The starting design is a 68-residue minibinder that lays two helices against a largely helical ESAT-6-like protein from Eubacteriales.

Target: MADSIKISTQVLLDTATKVRNCNTNMDAKLQDIMKTMKDLDATWKSDAATAIIANMNALQPEFERYKTIVESYAKFLEKSAQSYEQTEQSVQTYADQFK

Starting design: NPPPSPDSMLADIVNKYIEYFERGPLPPEAARKLVNLLLELVDDSMLDEEEKEFFKRKLRKIMRKAEQ

Here is the predicted structure of the unmutated complex.
Amino acid sequence: MADSIKISTQVLLDTATKVRNCNTNMDAKLQDIMKTMKDLDATWKSDAATAIIANMNALQPEFERYKTIVESYAKFLEKSAQSYEQTEQSVQTYADQFK
Amino acid sequence: NPPPSPDSMLADIVNKYIEYFERGPLPPEAARKLVNLLLELVDDSMLDEEEKEFFKRKLRKIMRKAEQ
């Protein structure tokens, strides 16, 4: 049981790290996409281009919201792991009283 | 309504980019660059492998059309 809790704690922390790394990588890709669209806006002049580029730029707030939710999920995983760790420490401290 | 999962939100964003790429003829150079960036984003994502392949297949189709 205690070993299963420690394995679950490490999985939670590893997942939180992976989630945050994913956010960092995706933010870098979004910045590259936005730069590509900005360059395109300078060279591709038509009403259709204006509408498409505007719609793609309008996705940035949704992507920022996604990044915020993912960070909240990473924090939840870390707090869950911390909770399990504190419970394990409390059980160990209690058990040590009978030594 | 339950809150959307991170995977569901990312899938929706990628679908919207795909829809916009499909609406108009992007210049081939821009289409190649944007599709490659989205392919990398999907690869780096936490989507499951089945959903990654679904989006990658759609993105590769857009790239082929842009190169015609």
């Amino acid at each position: 049981m205690a070993d299963s809790i420690k394995i679950s704690t490490q999985v939670l922390l590893d997942t939180a790290t992976k989630v945050r790394n994913c956010n960092t990588n995706m933010d870098a890709k979004l910045q590259d996409i936005m730069k590509t669209m900005k360059d395109l806006d300078a060279t591709w002049k038509s009403d259709a281009a204006t509408a498409i580029i505007a719609n793609m730029n309008a996705l940035q707030p949704e992507f920022e919201r996604y990044k915020t939710i993912v960070e909240s999920y990473a924090k939840f995983l870390e707090k869950s792991a911390q909770s399990y760790e504190q419970t394990e420490q409390s059980v160990q401290t209690y058990a040590d009283q009978f030594k | 309504n339950p809150p959307p999962s991170p995977d569901s939100m990312l899938a929706d964003i990628v679908n919207k980019y795909i829809e916009y790429f499909e609406r108009g003829p992007l210049p081939p150079e821009a289409a190649r660059k944007l599709v490659n960036l989205l392919l990398e984003l999907v690869d780096d994502s936490m989507l499951d492998e089945e959903e990654k392949e679904f989006f990658k297949r759609k993105l590769r189709k857009i790239m082929r059309k842009a190169e015609q």

Binder helix 1 runs along the target's Met56, Leu59, Glu62 and Tyr66, while helix 2 covers its Met26, Lys29, Ile33 and Thr36. The connecting loop rests on target Trp44. All structures and effects here are computed predictions, with no binding measurements behind them. Each substitution is made in the binder, on the best design so far, called the parent.

## Candidate 1

Tyr17Phe + Pro25Gly + Leu26Ile alters a tyrosine lying against target Ile33, Met56 and Leu59, and two loop residues near target Trp44. The candidate is predicted to bind worse. Phe17 loses the target's Leu59, although Ile26 gains its Ile52. The missing hydroxyl may matter, but its effect is not isolated.

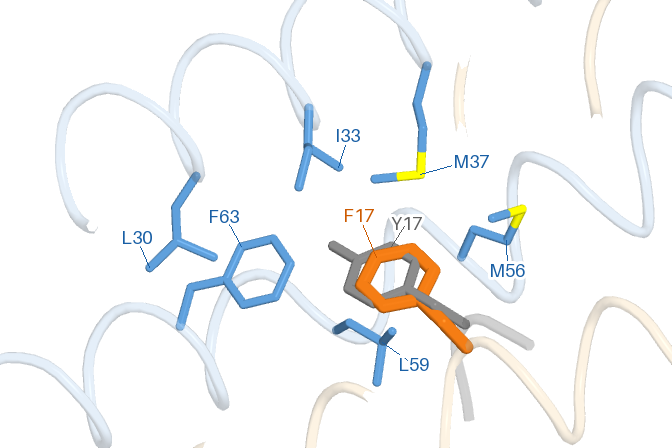
Tyr17Phe near target Ile33, Met56 and Leu59, with the old side chain gray, the new one orange and target residues blue. Only one of the repeated predictions is pictured each time, with dashes for its possible hydrogen bonds; only those that persist from model to model count as bonds in the text.

## Candidate 2

In Pro6Glu + Arg23Gln + Ala30Gln, the proline grazes target Tyr66, Ile69 and Val70, the arginine grazes target Asn55, and the alanine touches target Leu40. The prediction is essentially unchanged, so the parent stays. Glu6 reaches the target's Val70 and Tyr73, and Gln23 its Ile52, without evident benefit.

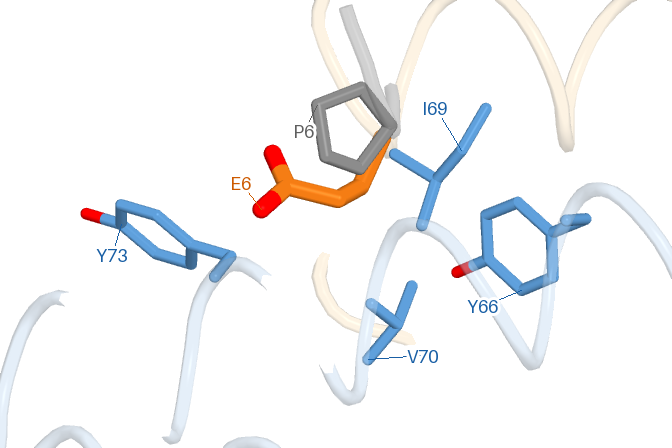
Pro6Glu with target Tyr66, Ile69, Val70 and Tyr73.

## Candidate 3

Arg23Ala + Gly24Val + Ala30Ile replaces residues that brush target Asn55 and Ile52 and rest on target Leu40, respectively. The calculation disfavors it. Ala23 has no stable partner, Val24 meets target Ala48, and Ile30 keeps Leu40. Valine may suit the loop less well than flexible glycine.

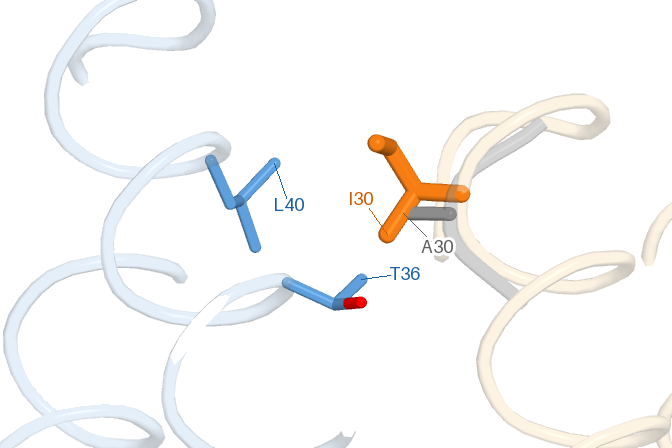
Ala30Ile beside target Thr36 and Leu40.

## Candidate 4

Lys16Gln + Glu40Met + Ser45Ile removes salt bridges to target Glu62 and Lys29, along with a serine just touching target Cys22 and Met26. It comes out far behind in the prediction, with no reliable placement on the target. Losing both charge pairs is a plausible cause.

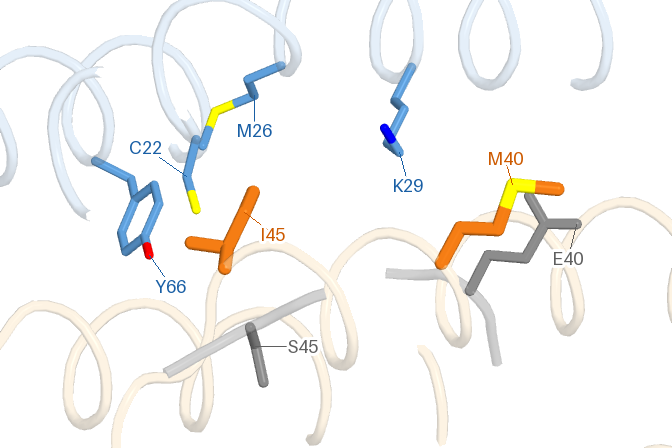
Ser45Ile and Glu40Met with target Cys22, Met26, Lys29 and Tyr66.

## Candidate 5

Tyr17Lys + Arg23Glu + Lys33Glu changes the tyrosine among target Ile33, Met56 and Leu59, the arginine near target Asn55, and a lysine on target Thr36. Predicted binding is much worse, and the complex has no dependable arrangement. Placing a charge in the hydrophobic patch around position 17 is probably costly, though both charge reversals could contribute.

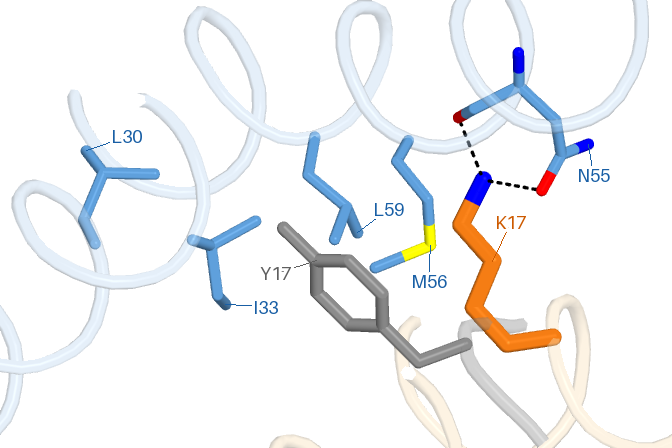
Tyr17Lys among target Leu30, Ile33, Met56 and Leu59.

## Candidate 6

Met46Gln swaps a loop methionine that leans on target Val19 and Cys22. This is expected to reduce affinity. Gln46 holds neither contact, and a new salt bridge from binder Asp44 to target Lys29 does not compensate. The patch seems to prefer a nonpolar side chain to an amide.

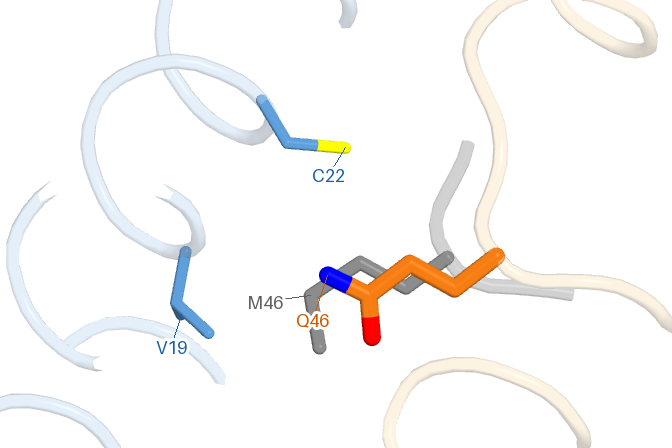
Met46Gln next to target Val19 and Cys22.

## Candidate 7

Leu37Tyr enlarges a helix 2 residue sitting against target Asp32 and Ile33. The candidate scores below the parent. Tyr37 keeps the same partners, so the contacts do not explain the drop.

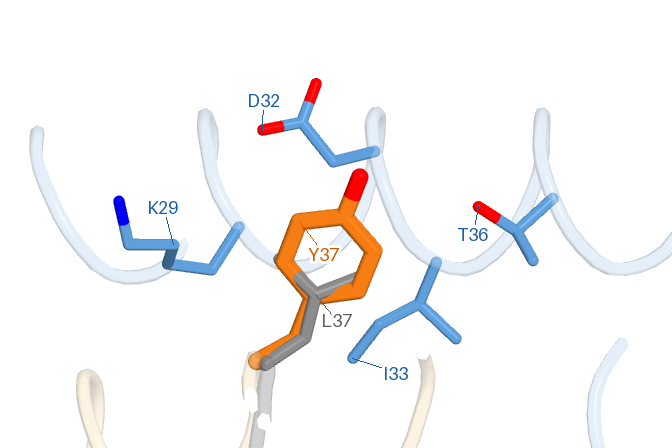
Leu37Tyr with target Lys29, Asp32, Ile33 and Thr36.

## Candidate 8

Leu10Ile reshapes a side chain that spans target Met26 and Tyr66. It falls behind in the prediction. Ile10 retains only Met26, and binder Ile13 loses target Glu62. Branching close to the backbone probably fits here less well than leucine's shape.

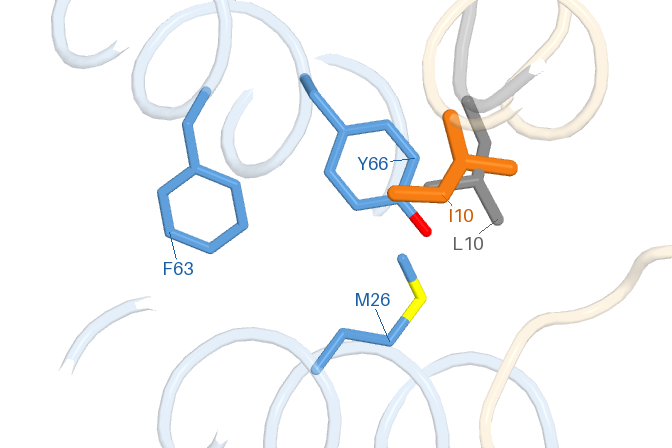
Leu10Ile near target Met26, Phe63 and Tyr66.

## Candidate 9

Pro25Ala + Leu26Met + Glu40Lys changes the loop over target Trp44 and reverses the charge paired with target Lys29. It scores level with the parent and is not kept. Met26 of the binder adds target Leu40. Binder Asp44 takes over the salt bridge to Lys29, which may cushion the reversal.

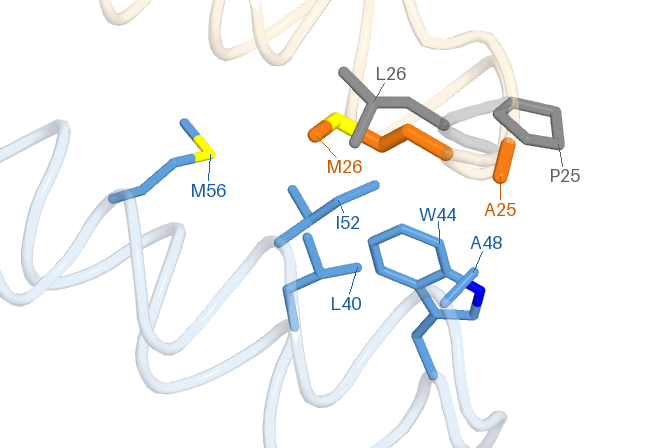
Leu26Met and Pro25Ala around target Leu40, Trp44 and Ile52.

## Candidate 10

Lys16Leu replaces the lysine that lies along target Leu59 and pairs with target Glu62. The calculation strongly disfavors it. Leu16 touches the target's Asn55 and Leu59, but the binder shifts, and its Met9 and Leu10 lose contacts around target Tyr66. The salt bridge likely holds helix 1 in register, consistent with candidate 4.

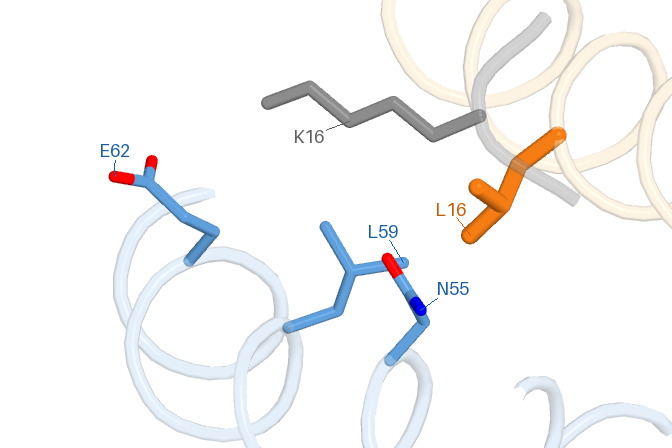
Lys16Leu with target Asn55, Leu59 and Glu62.

## Candidate 11

Pro6Ile + Tyr20Ile + Pro25Gly involves the proline skimming target Tyr66, Ile69 and Val70, a tyrosine on target Asn55, Met56 and Leu59, and the proline near target Trp44. The set is predicted to bind better and becomes the parent. Ile6 settles on the target's Tyr66, Ile69 and Tyr73, Ile20 adds its Ile52, and the binder's N-terminus joins Tyr73. Better hydrophobic packing at both ends of helix 1 is a likely explanation, though the credit cannot be divided.

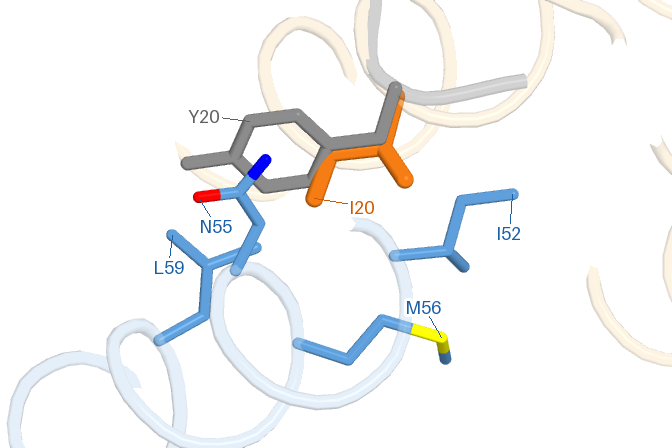
Tyr20Ile against target Ile52, Asn55, Met56 and Leu59.

## Candidate 12

Ile13Tyr + Phe21His + Asp44Pro alters residues touching the target's Glu62, Phe63 and Tyr66 (Ile13), Met56 (Phe21) and Asn25 (Asp44). It scores far below the parent and cannot be docked with confidence. Tyrosine may crowd the middle of the interface, and proline may distort the end of helix 2.

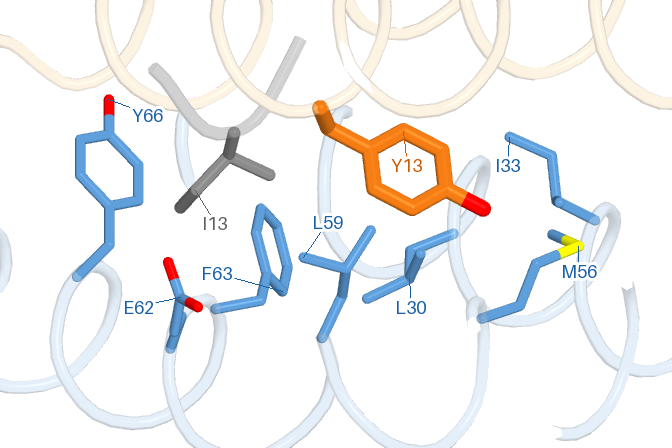
Ile13Tyr laid onto the parent's pose, near target Glu62, Phe63 and Tyr66.

## Candidate 13

Leu10Tyr + Ile20His + Leu41Val exchanges aliphatic residues on the target's Met26 and Tyr66 (Leu10), Ile52, Asn55, Met56 and Leu59 (Ile20), and Met26 and Lys29 (Leu41). Affinity is expected to fall. Tyr10 trades target Tyr66 for Cys22, and His20 keeps only Asn55, while Val41 retains its partners. Lost hydrophobic contact along helix 1 probably contributes.

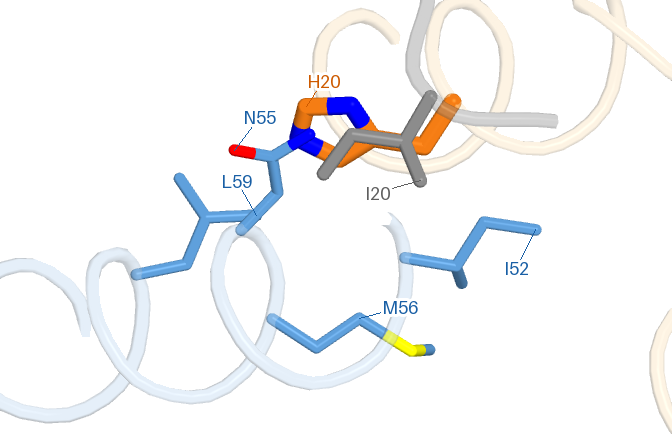
Ile20His with target Ile52, Asn55, Met56 and Leu59.

## Candidate 14

Leu41Phe puts a ring in place of the leucine on target Met26 and Lys29. The calculation favors it, and it is carried forward. Phe41 keeps both partners and also reaches Phe63 on the target's other helix. The larger side chain apparently fills space that leucine leaves open.

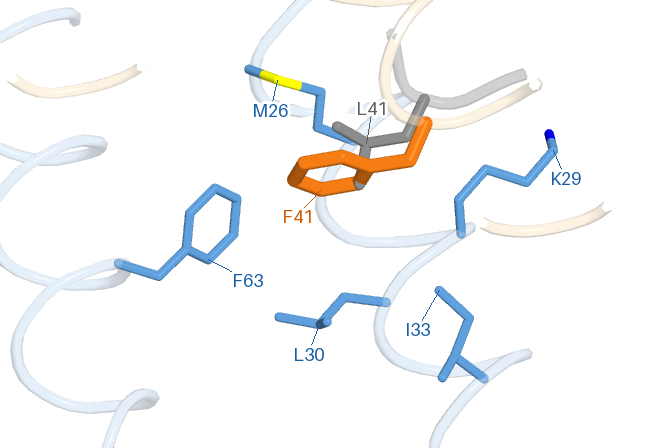
Leu41Phe among target Met26, Lys29 and Phe63.

## Candidate 15

Leu10Asp + Ile20Met + Asp44Lys changes the leucine on target Met26 and Tyr66, the isoleucine spanning target Ile52 to Leu59, and an aspartate now paired with target Lys29. The result is predicted to bind far worse. Asp10 makes no lasting contact, Met20 lets go of Leu59, and Lys44 loses the salt bridge. A carboxylate in the nonpolar site at position 10 is a likely contributor.

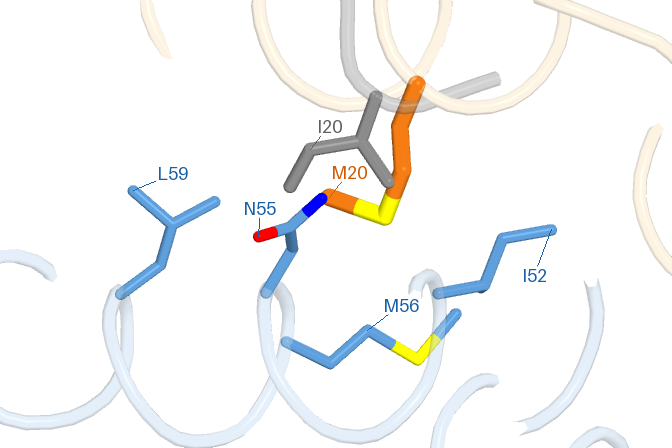
Ile20Met beside target Ile52, Asn55, Met56 and Leu59.

## Candidate 16

Ile13Val + Ile20Val + Leu26Gly shrinks side chains that currently meet the target's Glu62 and Tyr66 (Ile13), Ile52 to Leu59 (Ile20), and Ile52 (Leu26). It comes out well behind, and the prediction finds no trustworthy binding position. Together the truncations probably remove too much hydrophobic surface.

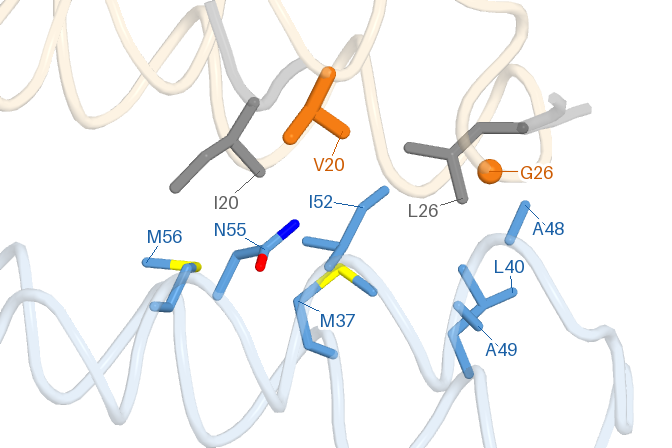
Ile20Val and Leu26Gly laid onto the parent's pose, near target Leu40, Ile52 and Met56.

## Candidate 17

Ile20Leu + Leu37Tyr + Leu39Ile varies the isoleucine spanning target Ile52 to Leu59, the leucine on target Asp32 and Ile33, and a leucine with no stable target contact. Predicted binding hardly moves, and the parent remains. Leu20 keeps only the target's Asn55 and Met56, while Tyr37 preserves its partners. The contacts leave unclear why the penalty of candidate 7 does not reappear.

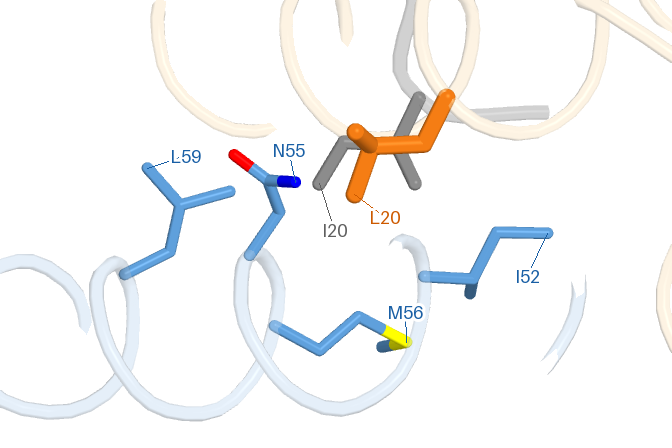
Ile20Leu with target Ile52, Asn55, Met56 and Leu59.

## Candidate 18

Phe21Leu removes a ring resting on target Ile52 and Met56. The calculation shows no real preference, so phenylalanine stays. Leu21 has no steady partner, suggesting that the ring's contacts contribute little in this parent.

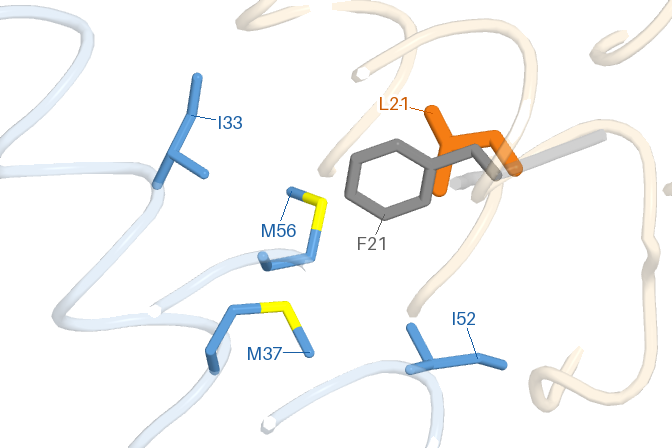
Phe21Leu near target Ile33, Met37, Ile52 and Met56.

## Candidate 19

Pro3Met + Ser5Tyr + Leu26Ile replaces a proline on target Tyr73, a serine without a stable partner, and the loop leucine on target Ile52. This is expected to enhance affinity, and all three are kept. Met3 stays on Tyr73, Tyr5 remains uninvolved, Ile26 spans target Trp44 and Ile52, and binder Phe21 gains target Met37. A snugger loop may help, but Leu26Ile also appears in the disfavored candidate 1 and is never tested alone.

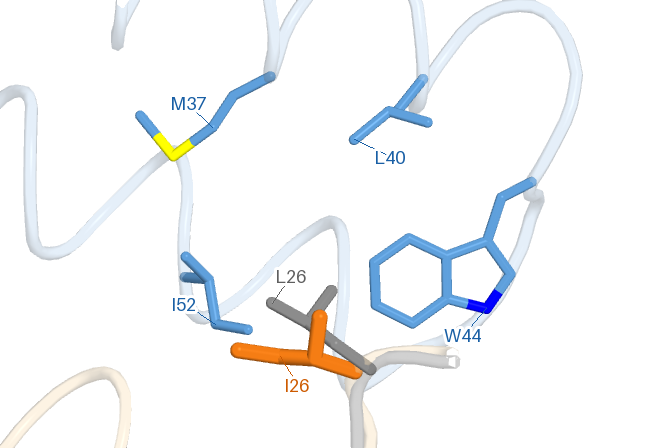
Leu26Ile with target Met37, Leu40, Trp44 and Ile52.

## The resulting design

Candidate 19 is the best overall. It carries Pro3Met + Ser5Tyr + Pro6Ile + Tyr20Ile + Pro25Gly + Leu26Ile + Leu41Phe and is predicted to bind far better than the starting design, with a confidently modelled interface.

Final design: NPMPYIDSMLADIVNKYIEIFERGGIPPEAARKLVNLLLEFVDDSMLDEEEKEFFKRKLRKIMRKAEQ

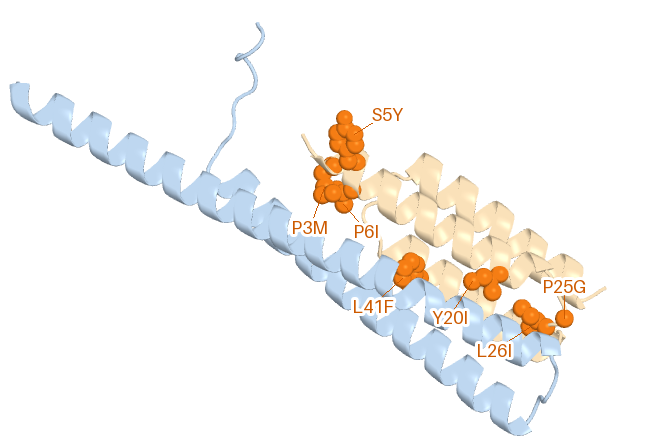
The final complex, with the target pale blue, the binder pale orange and side chains that differ from the start as orange spheres.

## What the target wants

The predictions favor a hydrophobic face held in place by a charge pair. Single substitutions give the clearest evidence: binder Lys16 beside target Glu62, Leu10 between target Met26 and Tyr66, Phe41 reaching target Phe63, and nonpolar Met46 on target Val19 and Cys22. At binder position 37, leucine is a safer choice than tyrosine.

Combined substitutions give weaker support for isoleucine at binder position 6 near target Tyr73, at 20 along target Ile52 to Leu59, and at 26 by target Trp44, and for retaining Ile13 and Tyr17. Binder position 21 tolerates leucine, and the salt bridge from Glu40 appears dispensable when Asp44 pairs with target Lys29 instead.

The calculations argue against losing the charge at binder position 16, putting charges at 10 or 17, making 20 or 46 polar, and shrinking several hydrophobic side chains at once.